Reshaping a nanobody against a helicase associated domain

A phenylalanine was the only aromatic residue in a largely helical site rich in alanine and other small or aliphatic residues, with several charged side chains among them. The site belonged to a helicase associated domain-containing protein from Streptomycetaceae, of which the sequence below may be a single domain. Every structure and every judgment about binding here came from computational prediction, not measurement.

Target sequence: APLGAFERGVAALAQYKAREGSVTVPRGHVERLEDGSEVKLGVFLSNSKSRRAKLTADRLQALAGLGLEWAAQEGAA

Starting nanobody: DVQLQASGGGSVQAGGSLRLSCVASQNISRFYLLGWYRQVPGSQRERVALIVLDETDYAGSVEGRFTISRDNAKNSIYLQMNNLKPEDSAVYYCRAEGRNQYWGQGTQVTVSS

Predicted starting complex, target first:
Amino acid sequence: APLGAFERGVAALAQYKAREGSVTVPRGHVERLEDGSEVKLGVFLSNSKSRRAKLTADRLQALAGLGLEWAAQEGAA
Amino acid sequence: DVQLQASGGGSVQAGGSLRLSCVASQNISRFYLLGWYRQVPGSQRERVALIVLDETDYAGSVEGRFTISRDNAKNSIYLQMNNLKPEDSAVYYCRAEGRNQYWGQGTQVTVSS
Repeated sequence: APLGAFERGVAALAQYKAREGSVTVPRGHVERLEDGSEVKLGVFLSNSKSRRAKLTADRLQALAGLGLEWAAQEGAA
Repeated sequence: DVQLQASGGGSVQAGGSLRLSCVASQNISRFYLLGWYRQVPGSQRERVALIVLDETDYAGSVEGRFTISRDNAKNSIYLQMNNLKPEDSAVYYCRAEGRNQYWGQGTQVTVSS
């Protein structure tokens, strides 16, 4: 089955980080995945941050593990 | 530092099966992306199968024939390859990613028609 939208966002962030060395992604950035599809990565990150309280613990841990400081803050879960 | 050790490659006739294994030196539950990639000489490395947060994704050319799985207790990632075709011949690399990206050393798969 194809990846869900959140999982595509995680894959896109991981790809961006590997290439750029940073998880600071411009607001309008679009990341092209290996299958040619595109992810609006800047929007994905902005939406994830604003909806932080609705993220499951495993999703929040994934974003924190990739290096997003706002996802690692105490009280997140 | 994490090391990934890939194994299980070999030679097989078309229609055959192989199971690739990748053993990590650390607990794989900390990785949010696990996968298998393959590469033939002169080509870019291509995605074969991924696990991202317990969801799987496959390249169209292998869908229905290959299955990626993980066993956290054994710190292992697997690729079950059924109904192999000559175009599946390649070096197969496992991948794990969390805060850092790690790759296995590769294992050769050769499929004869």

Residues are numbered sequentially along each chain, not by an antibody scheme. In the starting model, the nanobody's CDR2 loop lay against the beginning of the target chain, around Leu3, Phe6, Glu7 and Val10. Tyr32 of CDR1 met target Gln61, Ala62 and Gly65, and Arg99 of CDR3 formed a backbone hydrogen bond with that same glycine. Framework residue Arg47 touched target Glu34. The starting nanobody served as the first working design, and each variant was made from, and compared with, the working design of the moment.

1. Val52Pro, in CDR2, was predicted to weaken binding. The valine had rested against target Leu3, Glu7 and Val10, whereas the proline variant could not be placed reliably on the target. Proline is also nonpolar, but it restricts the backbone and lacks an amide hydrogen, so it may have distorted the loop. Valine was retained.

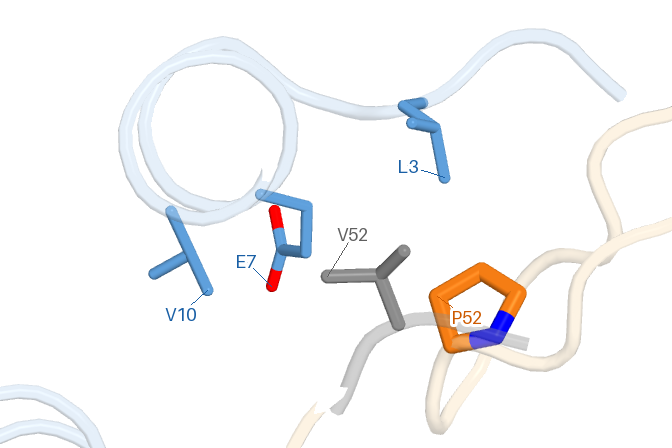
Val52Pro overlaid on the earlier design's pose, with the old side chain in gray, the new one in orange, and target Leu3, Glu7 and Val10 in blue. Throughout, dashed lines are the polar contacts of just the one model drawn; the description keeps to bonds found in a majority of the models.

2. Glu97His, in CDR3, came out ahead in the prediction. The glutamate had only grazed target Ala14, while the histidine packed against it. A largely neutral ring probably suited the alanine's methyl group better than a carboxylate, which is costly to remove from water. The gain came even though binder Asp54 now lay near the similarly charged target Asp58. His97 entered the working design.

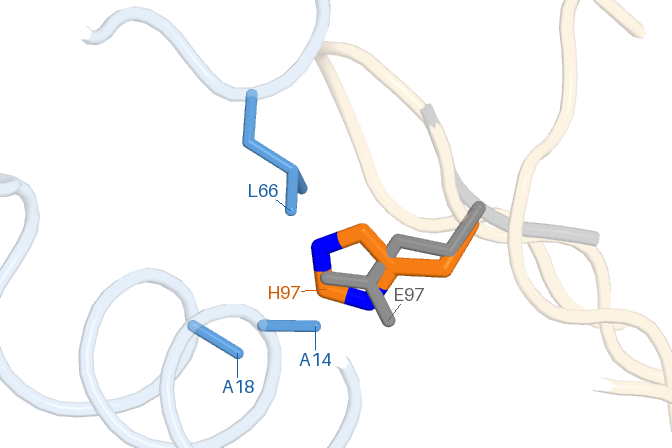
Glu97His beside target Ala14, Ala18 and Leu66.

3. Leu33Gly, in CDR1, was computed to be unfavorable. The leucine had contacted target Ala11, and without it no dependable arrangement of the complex emerged. Glycine offers no side chain for packing and makes the backbone more flexible, and either effect could have contributed. The mutation was dropped.

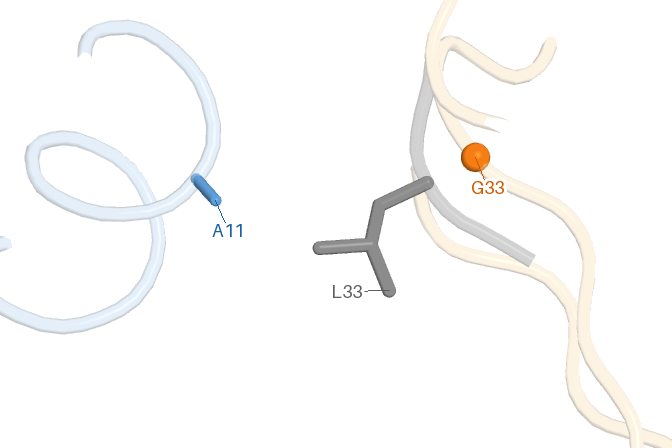
Leu33Gly beside target Ala11.

4. Leu53Phe, in CDR2, was predicted to diminish binding sharply. The leucine had fitted against target Phe6 and Glu7, but the variant's position on the target was uncertain. Although two aromatic rings can pack well together, they need room and a suitable angle, and the larger, flatter side chain may have found neither. Leucine stayed.

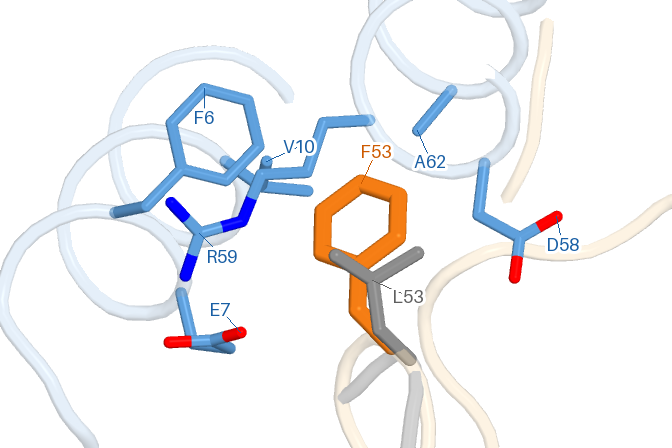
Leu53Phe overlaid on the earlier design's pose, among target residues including Phe6, Glu7, Val10 and Ala62.

5. Leu53Lys also came out far behind in the prediction. No trustworthy model showed what replaced the leucine's contacts with target Phe6 and Glu7. Lysine might in principle have paired with the glutamate, but it would also have brought a charge next to the phenyl ring. Together, the two substitutions suggested that this position needed both the shape and the nonpolar character of leucine, which was kept.

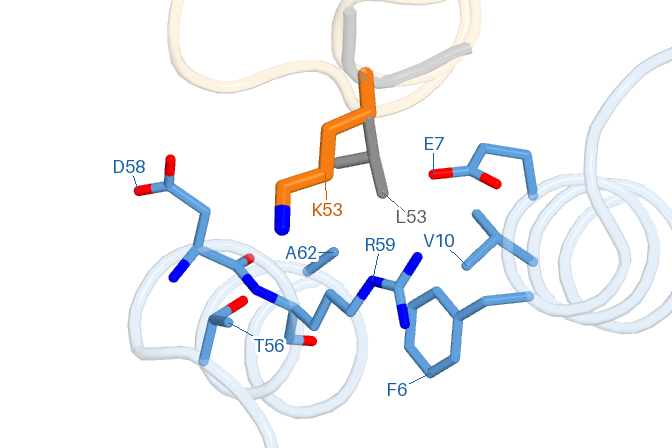
Leu53Lys overlaid on the earlier design's pose, among target residues including Phe6, Glu7, Asp58 and Arg59.

6. Thr56Tyr, in CDR2, was predicted to destabilize the complex severely. The threonine had made only glancing contact with target Ala1 and Leu3, and the variant had no well-defined binding position. Such slight contacts did not explain so large a loss, though an effect on the loop's own shape was possible. The working design was unchanged.

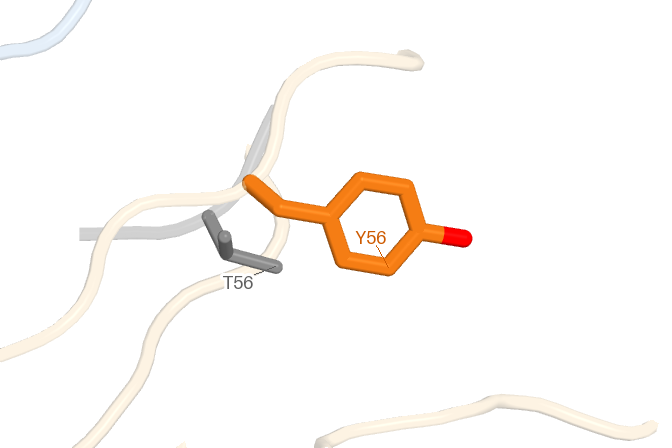
Thr56Tyr, with no target residue near enough to be drawn.

7. Glu55Phe, also in CDR2, was computed to be highly unfavorable. The glutamate had hydrogen-bonded to the backbone of target Gly4 and leaned on Glu7, despite their shared negative charge. Phenylalanine removed that charge, yet the variant could not be modelled convincingly in complex. The hydrogen bond, which a phenyl ring cannot reproduce, may have been worth more than the repulsion cost. Glu55 remained.

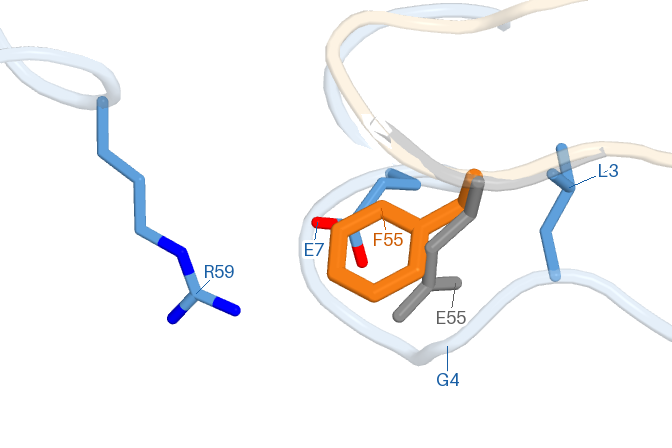
Glu55Phe overlaid on the earlier design's pose, with target Leu3, Gly4, Glu7 and Arg59.

8. Tyr32Val, in CDR1, was predicted to strengthen binding greatly. The tyrosine had lain across target Gln61, Ala62 and Gly65. Valine kept the alanine and glycine contacts but exchanged the polar Gln61 for the hydrophobic Leu66. Alanine and glycine leave a shallow hollow on a helix surface, and a compact side chain plausibly settled into it more closely than a long aromatic one. Val32 joined His97 in the working design.

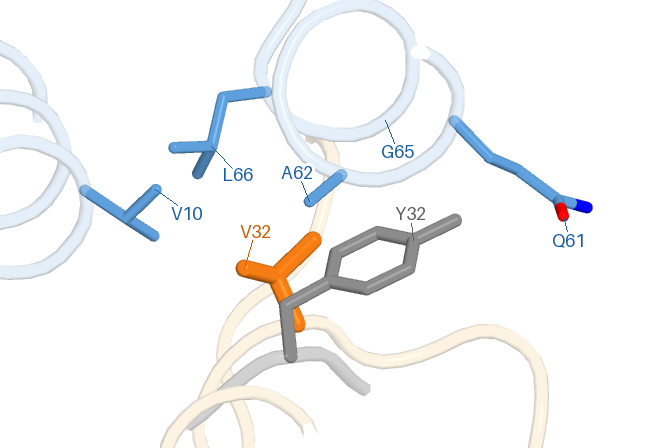
Tyr32Val with target Val10, Gln61, Ala62, Gly65 and Leu66.

9. Asp57Asn, in CDR2, left predicted binding essentially unchanged. Both side chains touched target Leu3, and the asparagine added a hydrogen bond to the backbone of target Ala1. Meanwhile binder Val32 lost contact with target Gly65. These changes may have cancelled, or a bond to a potentially mobile chain end may have been worth little. Aspartate was retained.

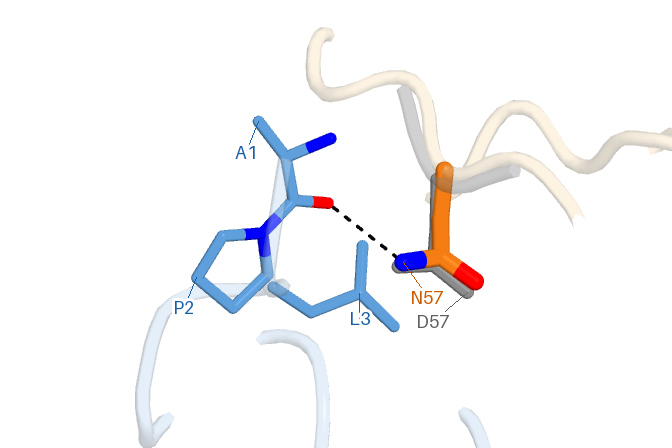
Asp57Asn beside target Ala1, Pro2 and Leu3.

10. With Val32Trp, binding was predicted to weaken drastically. The valine had nestled against target Ala62, Gly65 and Leu66, whereas the tryptophan variant gave no reliable pose. Valine had now outperformed both tyrosine and tryptophan, which suggested that the space here was too limited for a bulky ring. Val32 stayed.

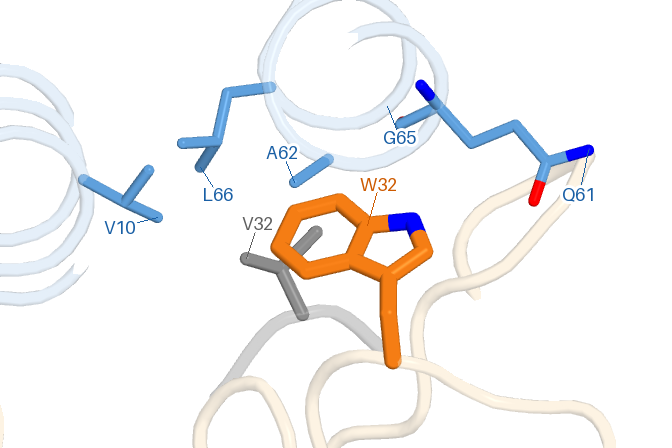
Val32Trp with target Val10, Gln61, Ala62, Gly65 and Leu66.

11. Gly98Tyr, in CDR3, came out about level in the prediction. The glycine had only skimmed target Lys17, Gly65 and Leu66. Tyrosine packed against Gly65, binder His97 reached target Leu66, and binder Arg99 no longer sat close to the positive charge of target Lys17. Against this, binder Val32 lost its Gly65 contact, and His97 lost a hydrogen bond that it made to the backbone of target Ala14 in the working design. Gains and losses apparently balanced, and the mutation was not adopted.

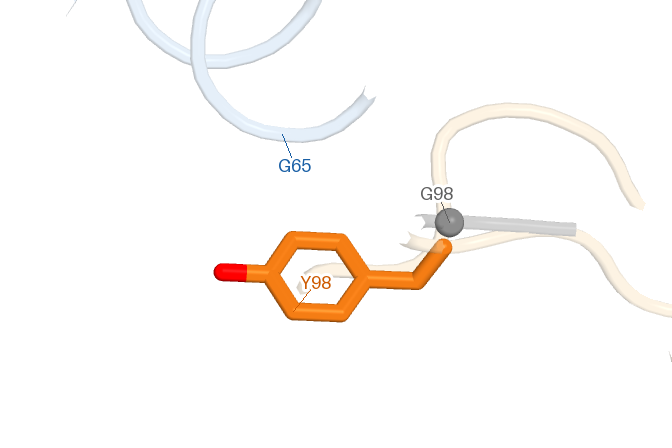
Gly98Tyr beside target Gly65.

12. Leu33Val, in CDR1, was predicted to boost binding. Its contact shifted from target Ala11 to Ala14, about one helical turn along. Elsewhere, binder Gln101 came to rest on target Ala18, and the close approach of binder Arg99 to the like charge of target Lys17 was relieved. The apparent costs were the loss of the His97 hydrogen bond to target Ala14 and a new proximity between the acidic binder Asp57 and target Asp35. Since glycine had fared worse than leucine, the likely benefit lay in shortening the side chain while preserving nonpolar packing. Val33 was carried forward.

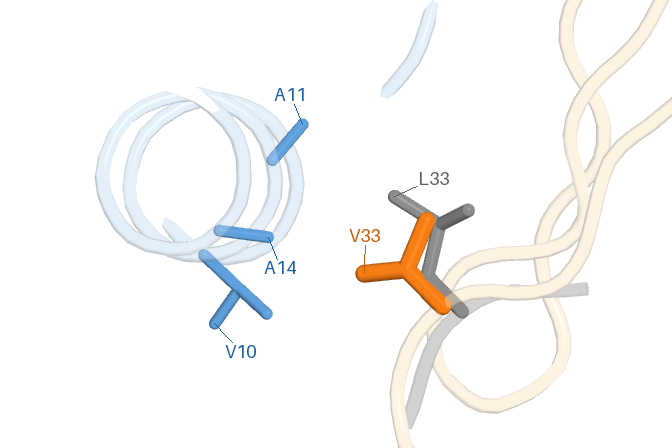
Leu33Val with target Val10, Ala11 and Ala14.

13. Gln101Glu, in CDR3, was predicted to destabilize the complex. The glutamine had packed against target Ala18, but the glutamate scarcely reached it. The two side chains are nearly the same size, so charge was the probable cause: a methyl group offers a carboxylate nothing in return for lost water. Glutamine was kept.

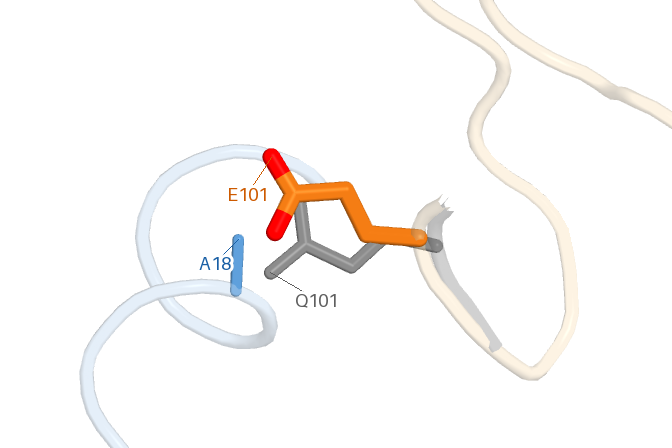
Gln101Glu beside target Ala18.

14. Arg95Thr, at the base of CDR3, came out behind in the prediction. The arginine had merely brushed target Ala18, and the threonine made no consistent target contact. Binder Val33 and Gln101, however, lost their packing against target Ala14 and Ala18, respectively. A new contact between binder Arg99 and target Gly67, and the separation of binder Asp57 from target Asp35, did not compensate. Arg95 may have helped to position nearby binder residues, and it was retained.

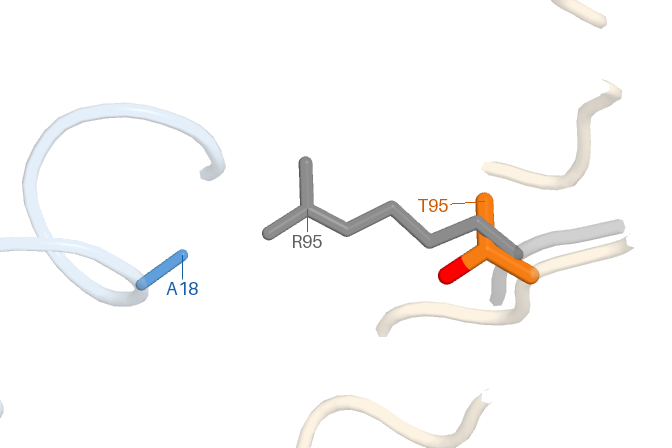
Arg95Thr beside target Ala18.

15. Arg99Lys, in CDR3, was computed to be roughly neutral. The backbone at this position kept its hydrogen bonds to target Lys17 and Gly65. The arginine's salt bridge with target Glu69 disappeared, and the lysine lay against Gly65 instead. The backbone bonds perhaps mattered more than that particular ion pair. The working design kept arginine.

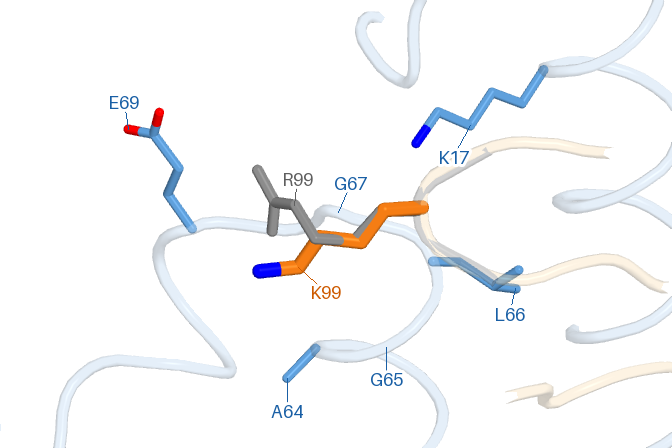
Arg99Lys among target residues including Lys17, Gly65 and Glu69.

16. Gly98Ile, in CDR3, was predicted to diminish binding greatly. Like the glycine, the isoleucine made only marginal contact with target Gly65 and Leu66, and it no longer brushed Lys17. Binder Val33 also lost its contact with target Ala14. Size alone seemed an unlikely cause, because tyrosine had been tolerated, although before Val33 was introduced. Isoleucine branches next to the backbone and may have strained the loop. Glycine stayed.

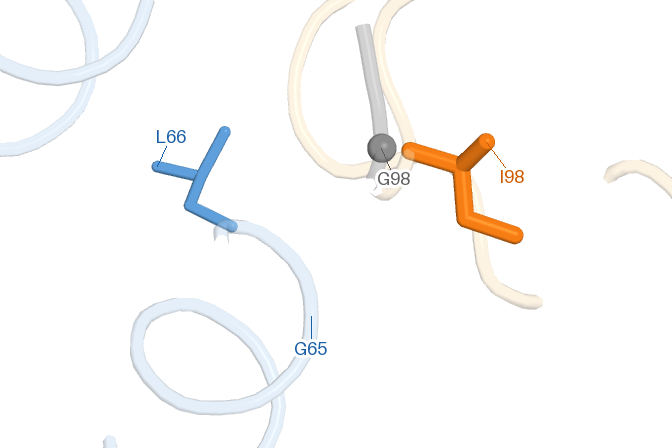
Gly98Ile beside target Gly65 and Leu66.

The best design overall was Tyr32Val/Leu33Val/Glu97His. It came out far ahead of the starting nanobody in the prediction, and its interface was modelled with confidence.

Final sequence: DVQLQASGGGSVQAGGSLRLSCVASQNISRFVVLGWYRQVPGSQRERVALIVLDETDYAGSVEGRFTISRDNAKNSIYLQMNNLKPEDSAVYYCRAHGRNQYWGQGTQVTVSS

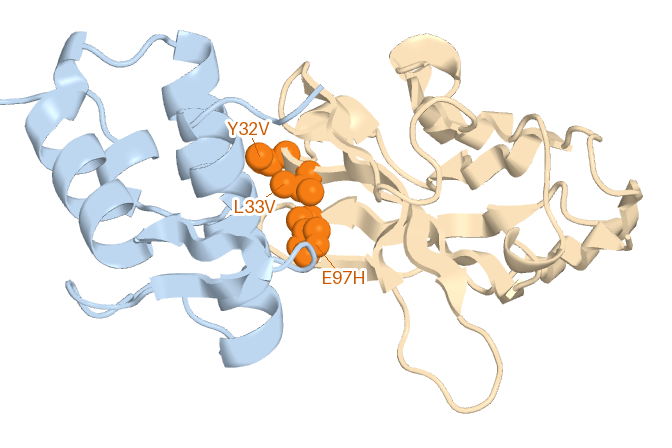
The whole final complex, with the target in pale blue, the binder in pale orange, and the side chains changed by Tyr32Val/Leu33Val/Glu97His as orange spheres.

Against this target, the predictions favored compact, uncharged side chains facing the alanine-rich helices. These were valine at binder position 32 against target Ala62, Gly65 and Leu66, valine at 33 and histidine at 97 against Ala14, and glutamine at 101 against Ala18. In CDR2 they favored keeping the aliphatic Val52 and Leu53 on the patch around target Leu3, Phe6 and Val10, with Glu55 as a hydrogen-bond partner for the Gly4 backbone. Binder position 99 supplied backbone hydrogen bonds with either arginine or lysine, and position 57 accepted aspartate or asparagine. Framework Tyr37 and Arg47 met target Glu34, the arginine through a salt bridge, though neither was varied.

The predictions disfavored aromatic rings at binder positions 32, 53, 55 and 56, lysine at 53, and glutamate at 97 or 101. They also argued against changes likely to disturb the loops, namely proline at 52, glycine at 33 and isoleucine at 98, and for preserving Thr56 and Arg95, even though those residues hardly met the target.